Student: The target is a sugar phosphate isomerase from Actinomycetes. The site is mostly helical and rich in alanine and leucine, with few charges. How does a nanobody recognize a surface with so little chemical variety?

Target sequence: MLRTLHRLDIGSAALPLVEDALRTNDTRLVAAAVGPYAAAHLDAHQWRHAVLKCLFTGVPVDCVDALARRALGDLELARMLGDFAAERTAAGRDVPADLAYVLSCTAPATTVPSQES

Starting nanobody: QVQLQESGGGLVQSGGSLRLSCAASRNISSINLMGWYRQAPGNQRELVASILYETVPWYVDSVKGRFTISRDIAENTVYLQMNSLNPEDTAVYYCKGIELLRDEILTYWGKGTQVTVSS

The predicted pose of the binder on its target:
């Protein structure tokens, strides 16, 4: 159900279901919750925390629909990712590789180097 | 400002190896994330590998087990070791750096180095 919410013409009416799933540590519910409906309807704050929830719980970030598009230019997400990495490093814990990928997405990938004469 | 310059590209036969280097014009310890992108003719530029600080690498699936990214902060250089090359790896390879400041994300690009893998 969560994975197909985006197909229903209900606007933001299903956000409570997504928010409930994101409160759990059930990785299958978290993965389902970050699909296309969340990409379309979560506000930026909720969405950033959903991305970090994936990193914390081990849900692959390729489950997050439209990740690259929504992450592009998001300074607050970049800062949160940096803080998350620093906190885990200070605690002697591994930093997920997916964090490096998401951080890469916060800056443009398609800029052609300019030439100036 | 940081200027990035790639080197180590060239022509290599399928199954061969190359090591790309990306030299920075100044100390890169403040640059949080370094990465390698590639662009083949007619394609969009794609992320190949990135490394957060010195210890957290990420690789696109098509290069896992064949490519290794590393960073030498003392020499202000990022490397991409490319083994078991095949013709699909043919592209211009670009080095990129991302520096997180309080109020902006600064992005630095190199000019690119050509890698050509013959069959």
């Amino acid at each position: 159900m969560l994975r197909t919410l985006h197909r229903l013409d209900i606007g933001s009416a299903a956000l409570p279901l997504v928010e409930d799933a994101l409160r759990t540590n059930d990785t299958r519910l978290v993965a389902a919750a970050v699909g296309p409906y969340a990409a379309a309807h979560l506000d930026a704050h909720q969405w950033r925390h959903a991305v970090l929830k994936c990193l914390f719980t081990g849900v692959p970030v390729d489950c997050v629909d439209a990740l690259a598009r929504r992450a592009l230019g998001d300074l607050e997400l970049a800062r949160m990712l940096g803080d998350f990495a620093a906190e885990r490093t200070a605690a002697g814990r591994d930093v997920p590789a997916d964090l490096a990928y998401v951080l890469s997405c916060t800056a443009p990938a398609t800029t052609v180097p300019s030439q100036e004469s | 400002q940081v200027q990035l310059q790639e080197s180590g590209g060239g022509l290599v036969q399928s199954g061969g190896s190359l090591r790309l280097s990306c030299a920075a014009s100044r100390n890169i310890s403040s640059i949080n994330l370094m990465g390698w992108y590639r662009q083949a003719p007619g394609n969009q530029r794609e992320l190949v590998a990135s490394i957060l600080y010195e210890t957290v690498p990420w690789y696109v699936d098509s290069v896992k087990g064949r490519f290794t990214i590393s960073r030498d902060i003392a020499e202000n250089t990022v490397y991409l070791q490319m083994n078991s090359l095949n013709p699909e790896d043919t592209a211009v390879y670009y080095c990129k750096g991302i520096e997180l400041l309080r109020d902006e994300i600064l992005t630095y690009w190199g000019k690119g180095t050509q890698v050509t893998v013959s069959s």

Tutor: It has to cover nonpolar surface without stranding polar groups away from water. Every gain, loss or lack of change here is an estimate from computation rather than a measurement, as is every structure. Numbering is sequential along each chain, with no antibody scheme, and edits are always in the binder.

Student: Take L33Y+L100I. L33 in CDR1 rests on target A100, L103 and S104, and L100 in CDR3 on target A78 and L103.

Tutor: That mutant is computed to be strongly unfavorable, with no reliable placement on the target. Tyrosine may be too bulky there, but the two edits cannot be separated.

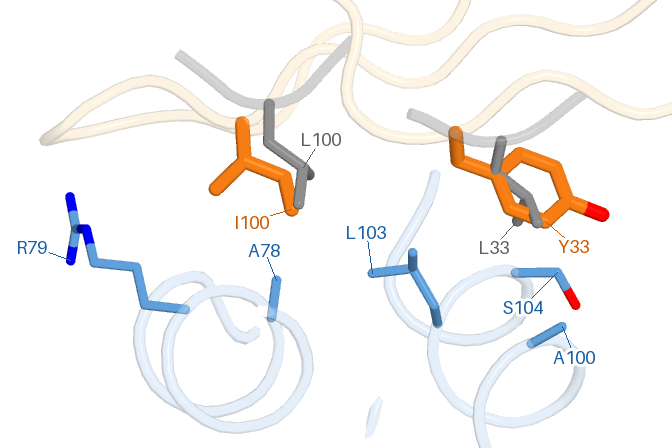
L33Y+L100I near target A78, A100, L103 and S104, with old side chains gray, new ones orange and target residues blue. Each close-up shows one of several predicted models, with close polar atoms joined by dashes; the discussion ignores those that don't recur across predictions.

Student: What about S50D+L100Y+D103E? S50 in CDR2 hydrogen-bonds to target S104. In CDR3, L100 meets target A78 and L103, and D103 grazes target L75.

Tutor: The calculation heavily disfavors it and finds no convincing complex. A buried charge at 50 or crowding at 100 could be responsible.

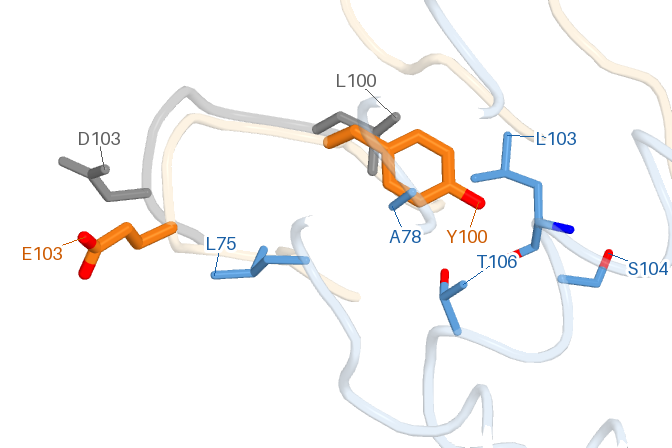
L100Y+D103E laid onto the earlier pose, near target L75, A78 and L103.

Student: And I98R? This CDR3 isoleucine lies against target S104 and A107.

Tutor: It is predicted to be damaging. Arginine hydrogen-bonds to target T106 and the L103 backbone and still touches A107, while binder R45 gains target A109. However, binder L100 loses target A78, and binder I105 loses target T106. The new bonds probably fail to repay the disturbed packing.

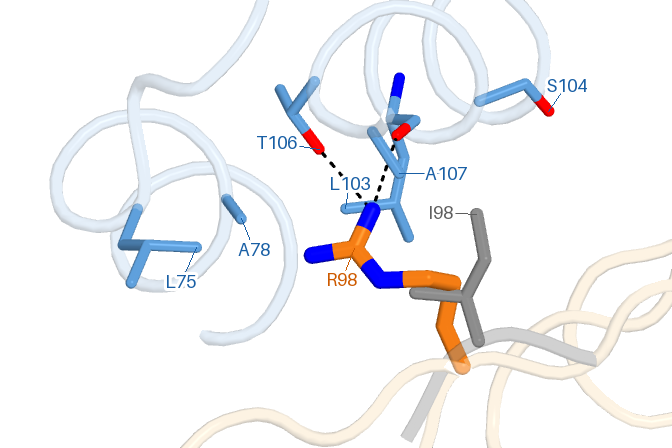
I98R beside target L103, S104, T106 and A107.

Student: In CDR2, Y53 has no consistent partner, while W58 leans on target Y101. How does Y53E+W58Y fare?

Tutor: It is strongly disfavored, and no dependable pose emerges. Either the smaller ring or the added charge might be the cause.

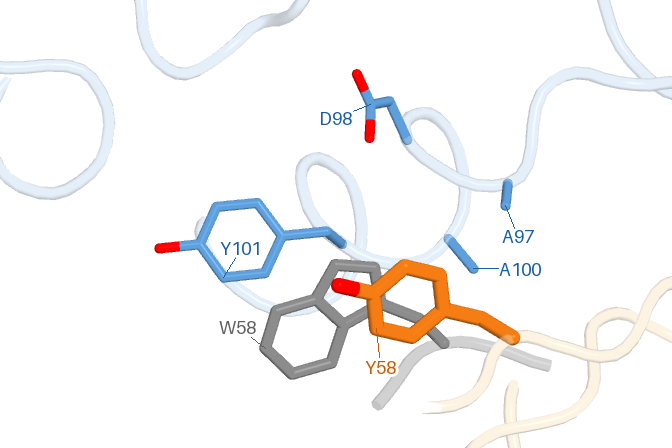
W58Y near target A97, D98, A100 and Y101.

Student: What does I98L do, again replacing the isoleucine on target S104 and A107?

Tutor: This edit is computed to be favorable, and the mutant becomes the current lead. Leucine contacts target L103 and A107, while binder L100 gives up target L103. Moving the branch outward seems to improve the fit while keeping the position nonpolar.

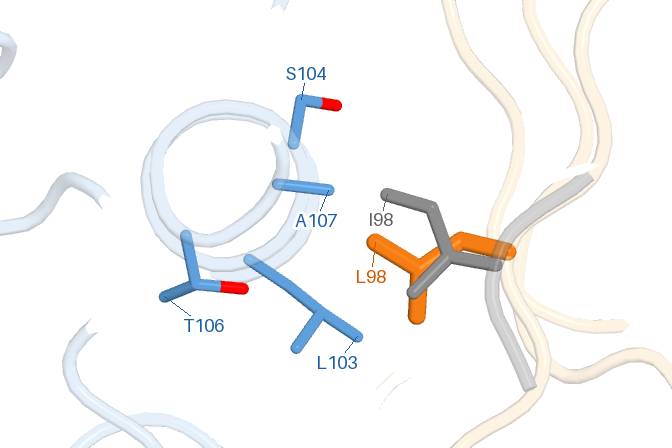
I98L beside target L103, S104 and A107.

Student: Suppose the current lead gets W58Y alone, changing the ring against target Y101.

Tutor: That is predicted to be severely damaging. Tyrosine still meets target Y101, and binder L100 regains target L103, so the contacts do not explain the loss. Tryptophan's broader face may matter. This edit could also account for the Y53E+W58Y result.

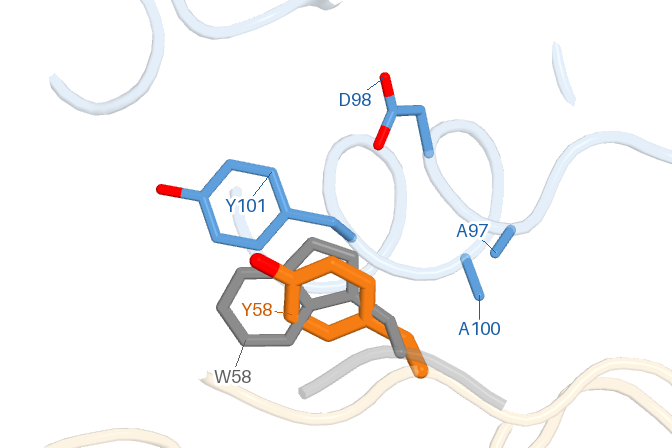
W58Y with target A97, A100 and Y101.

Student: And L100I by itself? In the current lead, that leucine rests on target A78.

Tutor: It is predicted to be tolerated, with no clear gain, and is not kept. Isoleucine reaches target A78, R79 and L103, so more contacts need not mean a better design. This also points to L33Y as the likelier problem in the first mutant.

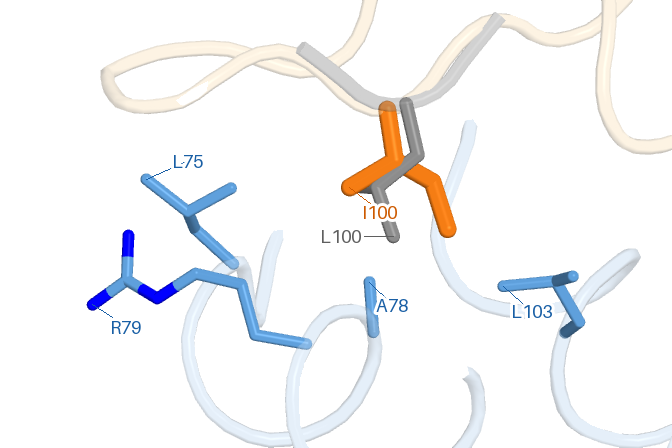
L100I beside target A78, R79 and L103.

Student: Consider L52Y+I105L. L52 in CDR2 only brushes target A85, V95, L99, A100 and L103. I105 in CDR3 sits against target L75, A78 and T106.

Tutor: The calculation favors the pair, and both enter the current lead. Y52 settles onto target A85, L99 and L103, L105 retains target L75 and T106, and binder L100 gains target R79. The ring plausibly fills space that leucine leaves open, though neither edit can be credited alone.

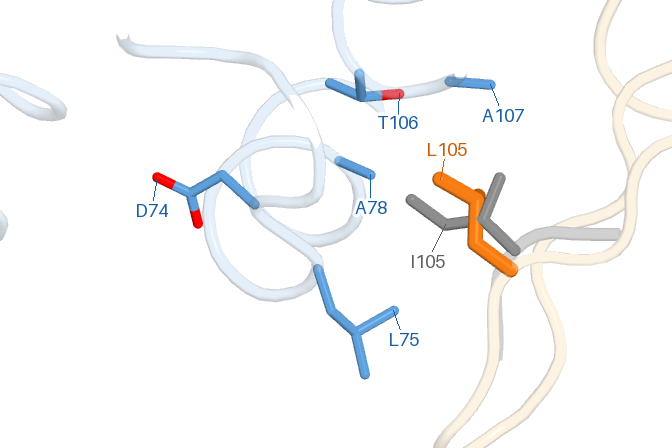
I105L near target L75, A78 and T106.

Student: What of L33Y+Y52D+L105P? L33 covers target A100, L103 and S104; Y52 covers target A85, L99 and L103; and L105 covers target L75 and T106.

Tutor: The combination is computed to be highly unfavorable, and its placement is uncertain. Three packing positions change together, so added bulk, buried charge and a constrained backbone are all possible causes.

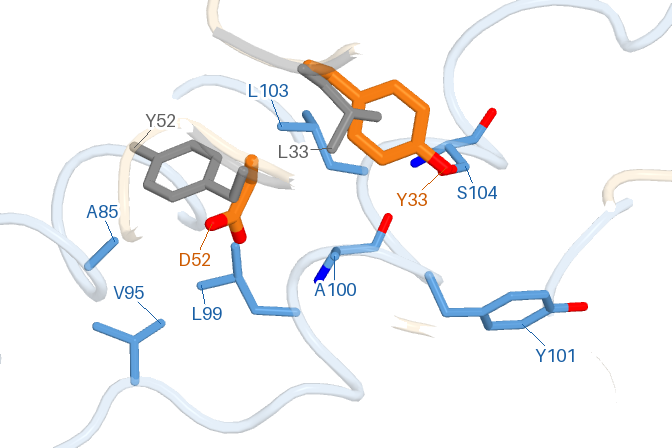
L33Y+Y52D laid onto the earlier pose, near target A85, L99, A100 and L103.

Student: How about Y52F+R102Q+E104L? Y52 lies on target A85, L99 and L103. In CDR3, the R102 backbone hydrogen-bonds to target R79, and E104 skims target L75.

Tutor: This mutant is disfavored by the calculation. Phenylalanine keeps the ring's partners and L104 still only skims target L75, but Q102 has no lasting contact. Losing that backbone bond may be the cost, although the missing hydroxyl or the leucine could contribute.

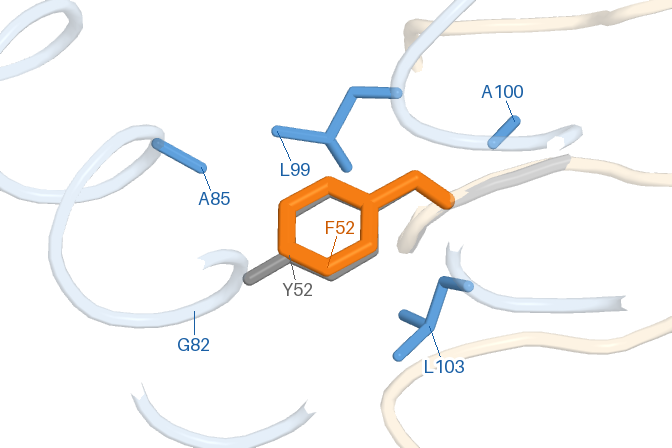
Y52F beside target A85, L99 and L103.

Student: And L33T+L98F+R102H? L33 contacts target A100, L103 and S104, L98 contacts target L103 and A107, and R102 has its backbone bond to target R79.

Tutor: It is predicted to be very damaging. H102 preserves the bond, but T33 hardly reaches target L103, and F98 keeps only target A107. Binder L105 trades target T106 for G73, binder Y37 loses target A109, and binder K96 loses its bond to the target P108 backbone. Shrinking one side chain and enlarging another probably spoils the fit around target L103.

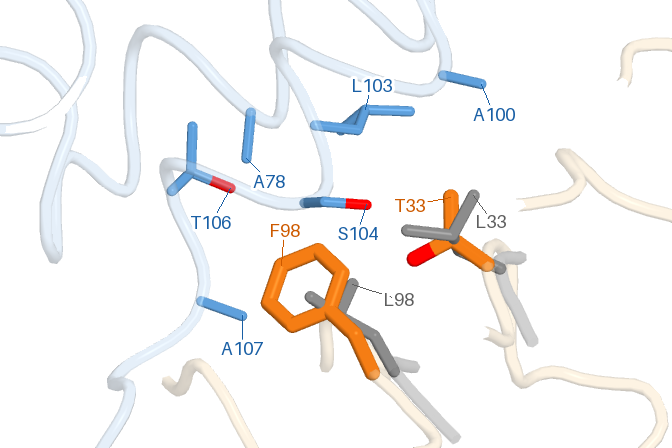
L33T+L98F near target A100, L103, S104 and A107.

Student: What happens with Y52D+P57V+W58F, all in CDR2? Y52 rests on target A85, L99 and L103, P57 grazes target A97, and W58 meets target Y101.

Tutor: The calculation strongly disfavors it, and the binder adopts a different pose. D52 forms a salt bridge with target R93, V57 brushes that arginine, and F58 lies on target G92. The salt bridge apparently cannot replace the original aromatic packing.

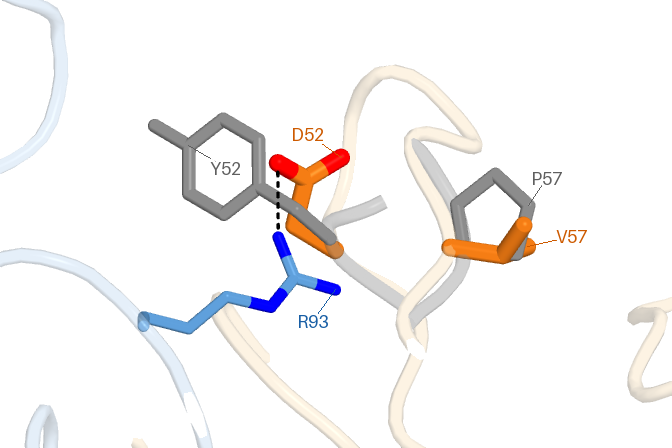
Y52D+P57V near target R93, with the old binder laid onto the new pose.

Student: T107 in CDR3 lightly touches target A107. What does T107A do?

Tutor: It is computed to be roughly neutral, so the current lead stands. The alanine grazes target P108 and V112, and binder S50 gains a bond to the target A100 backbone. Binder Y37 and W109 lose target A109, and binder K96 loses its bond to target P108. Those loop contacts may count for relatively little, or the changes may offset each other.

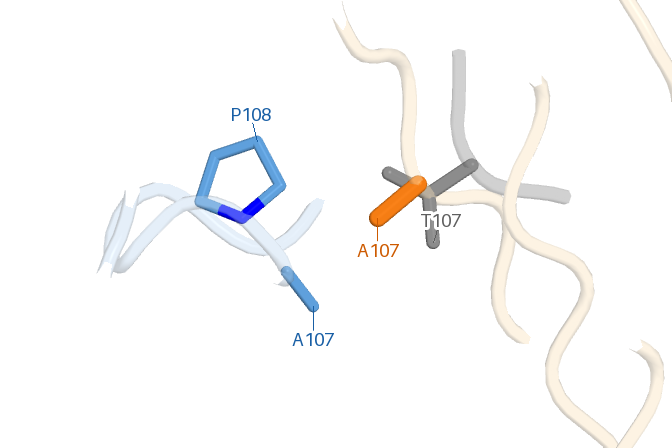
T107A beside target A107 and P108.

Student: And Y52T, at the tyrosine against target A85, L99 and L103?

Tutor: That single edit is computed to be very unfavorable, leaving no trustworthy pose. Threonine is probably too short to cover this nonpolar patch, which also fits the poor results for both mutants with aspartate here.

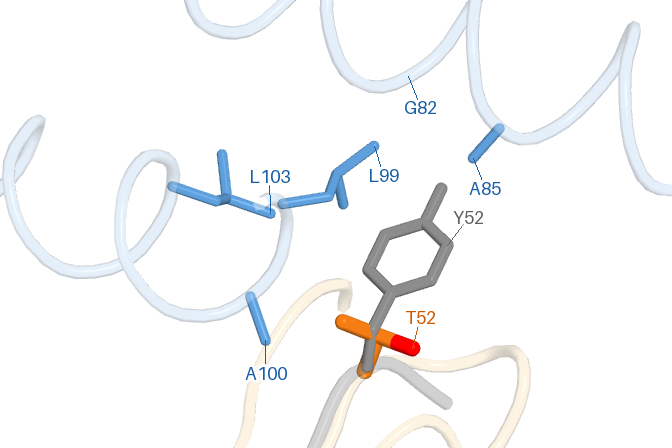
Y52T laid onto the earlier pose, near target A85, L99 and L103.

Student: How does P57S+L105Q compare? P57 just reaches target A97, and L105 lies on target L75 and T106.

Tutor: The pair is predicted to be tolerated, about level with the current lead, and is not adopted. S57 still grazes target A97, while Q105 keeps target L75 and hydrogen-bonds to the T106 backbone. Binder S50 bonds to the target A100 backbone, binder V56 gains target A97, and binder L100 exchanges target R79 for L103. Glutamine may be acceptable because it both packs and finds a polar partner.

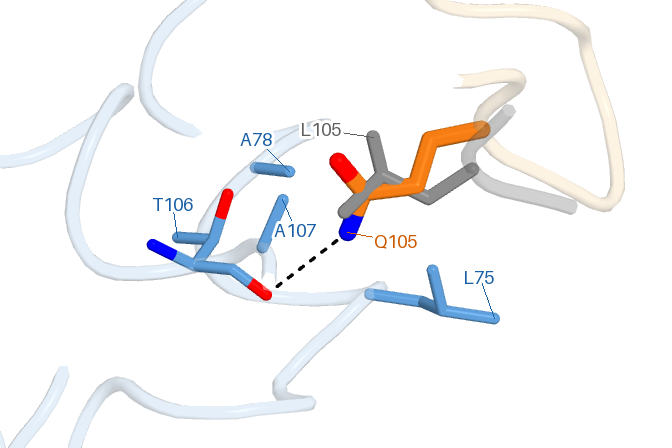
L105Q near target L75, A78 and T106.

Student: What about V56T+L100I+L101G? V56 in CDR2 touches target V95. In CDR3, L100 touches target A78 and R79, and L101 has no regular partner.

Tutor: This mutant is predicted to be advantageous and becomes the current lead. T56 hydrogen-bonds to the target V95 backbone and rests on A97. I100 contacts target A78 and L103, and G101 brushes target L75 and R79. Binder T55 gains target V95, and binder S50 bonds to the target A100 backbone. Since L100I alone is neutral in an earlier background, threonine's hydroxyl or glycine's flexibility may explain the gain, but neither is isolated.

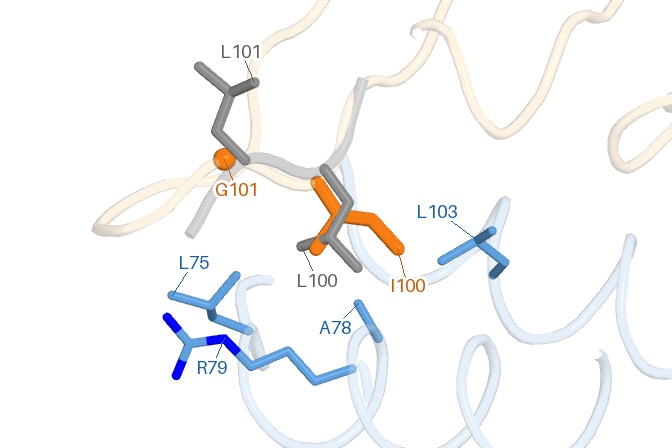
L100I+L101G beside target L75, A78, R79 and L103.

Student: Which design is best overall?

Tutor: That one, carrying L52Y+V56T+I98L+L100I+L101G+I105L. It is computed to be far more favorable than the start, and its interface is predicted with confidence.

Final sequence: QVQLQESGGGLVQSGGSLRLSCAASRNISSINLMGWYRQAPGNQRELVASIYYETTPWYVDSVKGRFTISRDIAENTVYLQMNSLNPEDTAVYYCKGLEIGRDELLTYWGKGTQVTVSS

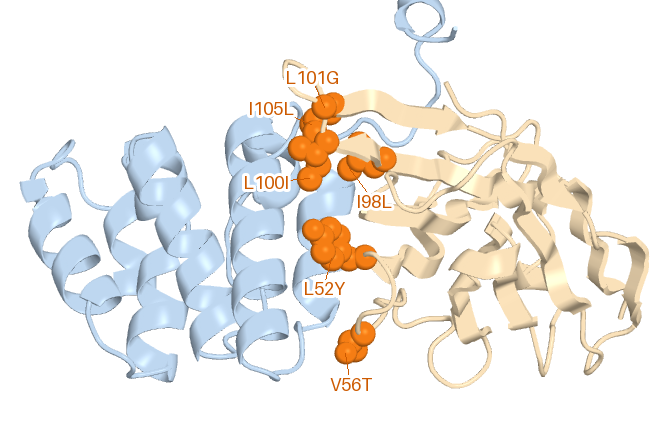
The whole final complex, with the target pale blue, the binder pale orange and side chains that differ from the start as orange spheres.

Student: So what does this target want from a binder?

Tutor: The predictions favor closely fitted nonpolar packing around target L103, using leucine at binder positions 33 and 98, tyrosine at 52, and leucine or isoleucine at 100. Against target Y101, they strongly prefer tryptophan to tyrosine at binder 58. Binder 105 covers target L75 and accepts leucine or glutamine.

Around that core, the favored design makes hydrogen bonds that mostly involve backbone: binder S50 to target A100 and S104, binder T56 to target V95, binder K96 to target P108, and binder R102 to target R79. Framework L47 adds packing on target Y101, as do Y37 and W109 on target A109.

The clearest things to avoid in the binder are a short polar residue at 52, a smaller ring at 58 and arginine at 98. Resizing 33, adding charge at 50, placing rings at 98 or 100, and putting proline at 105 also look unfavorable, though that evidence comes only from combined edits.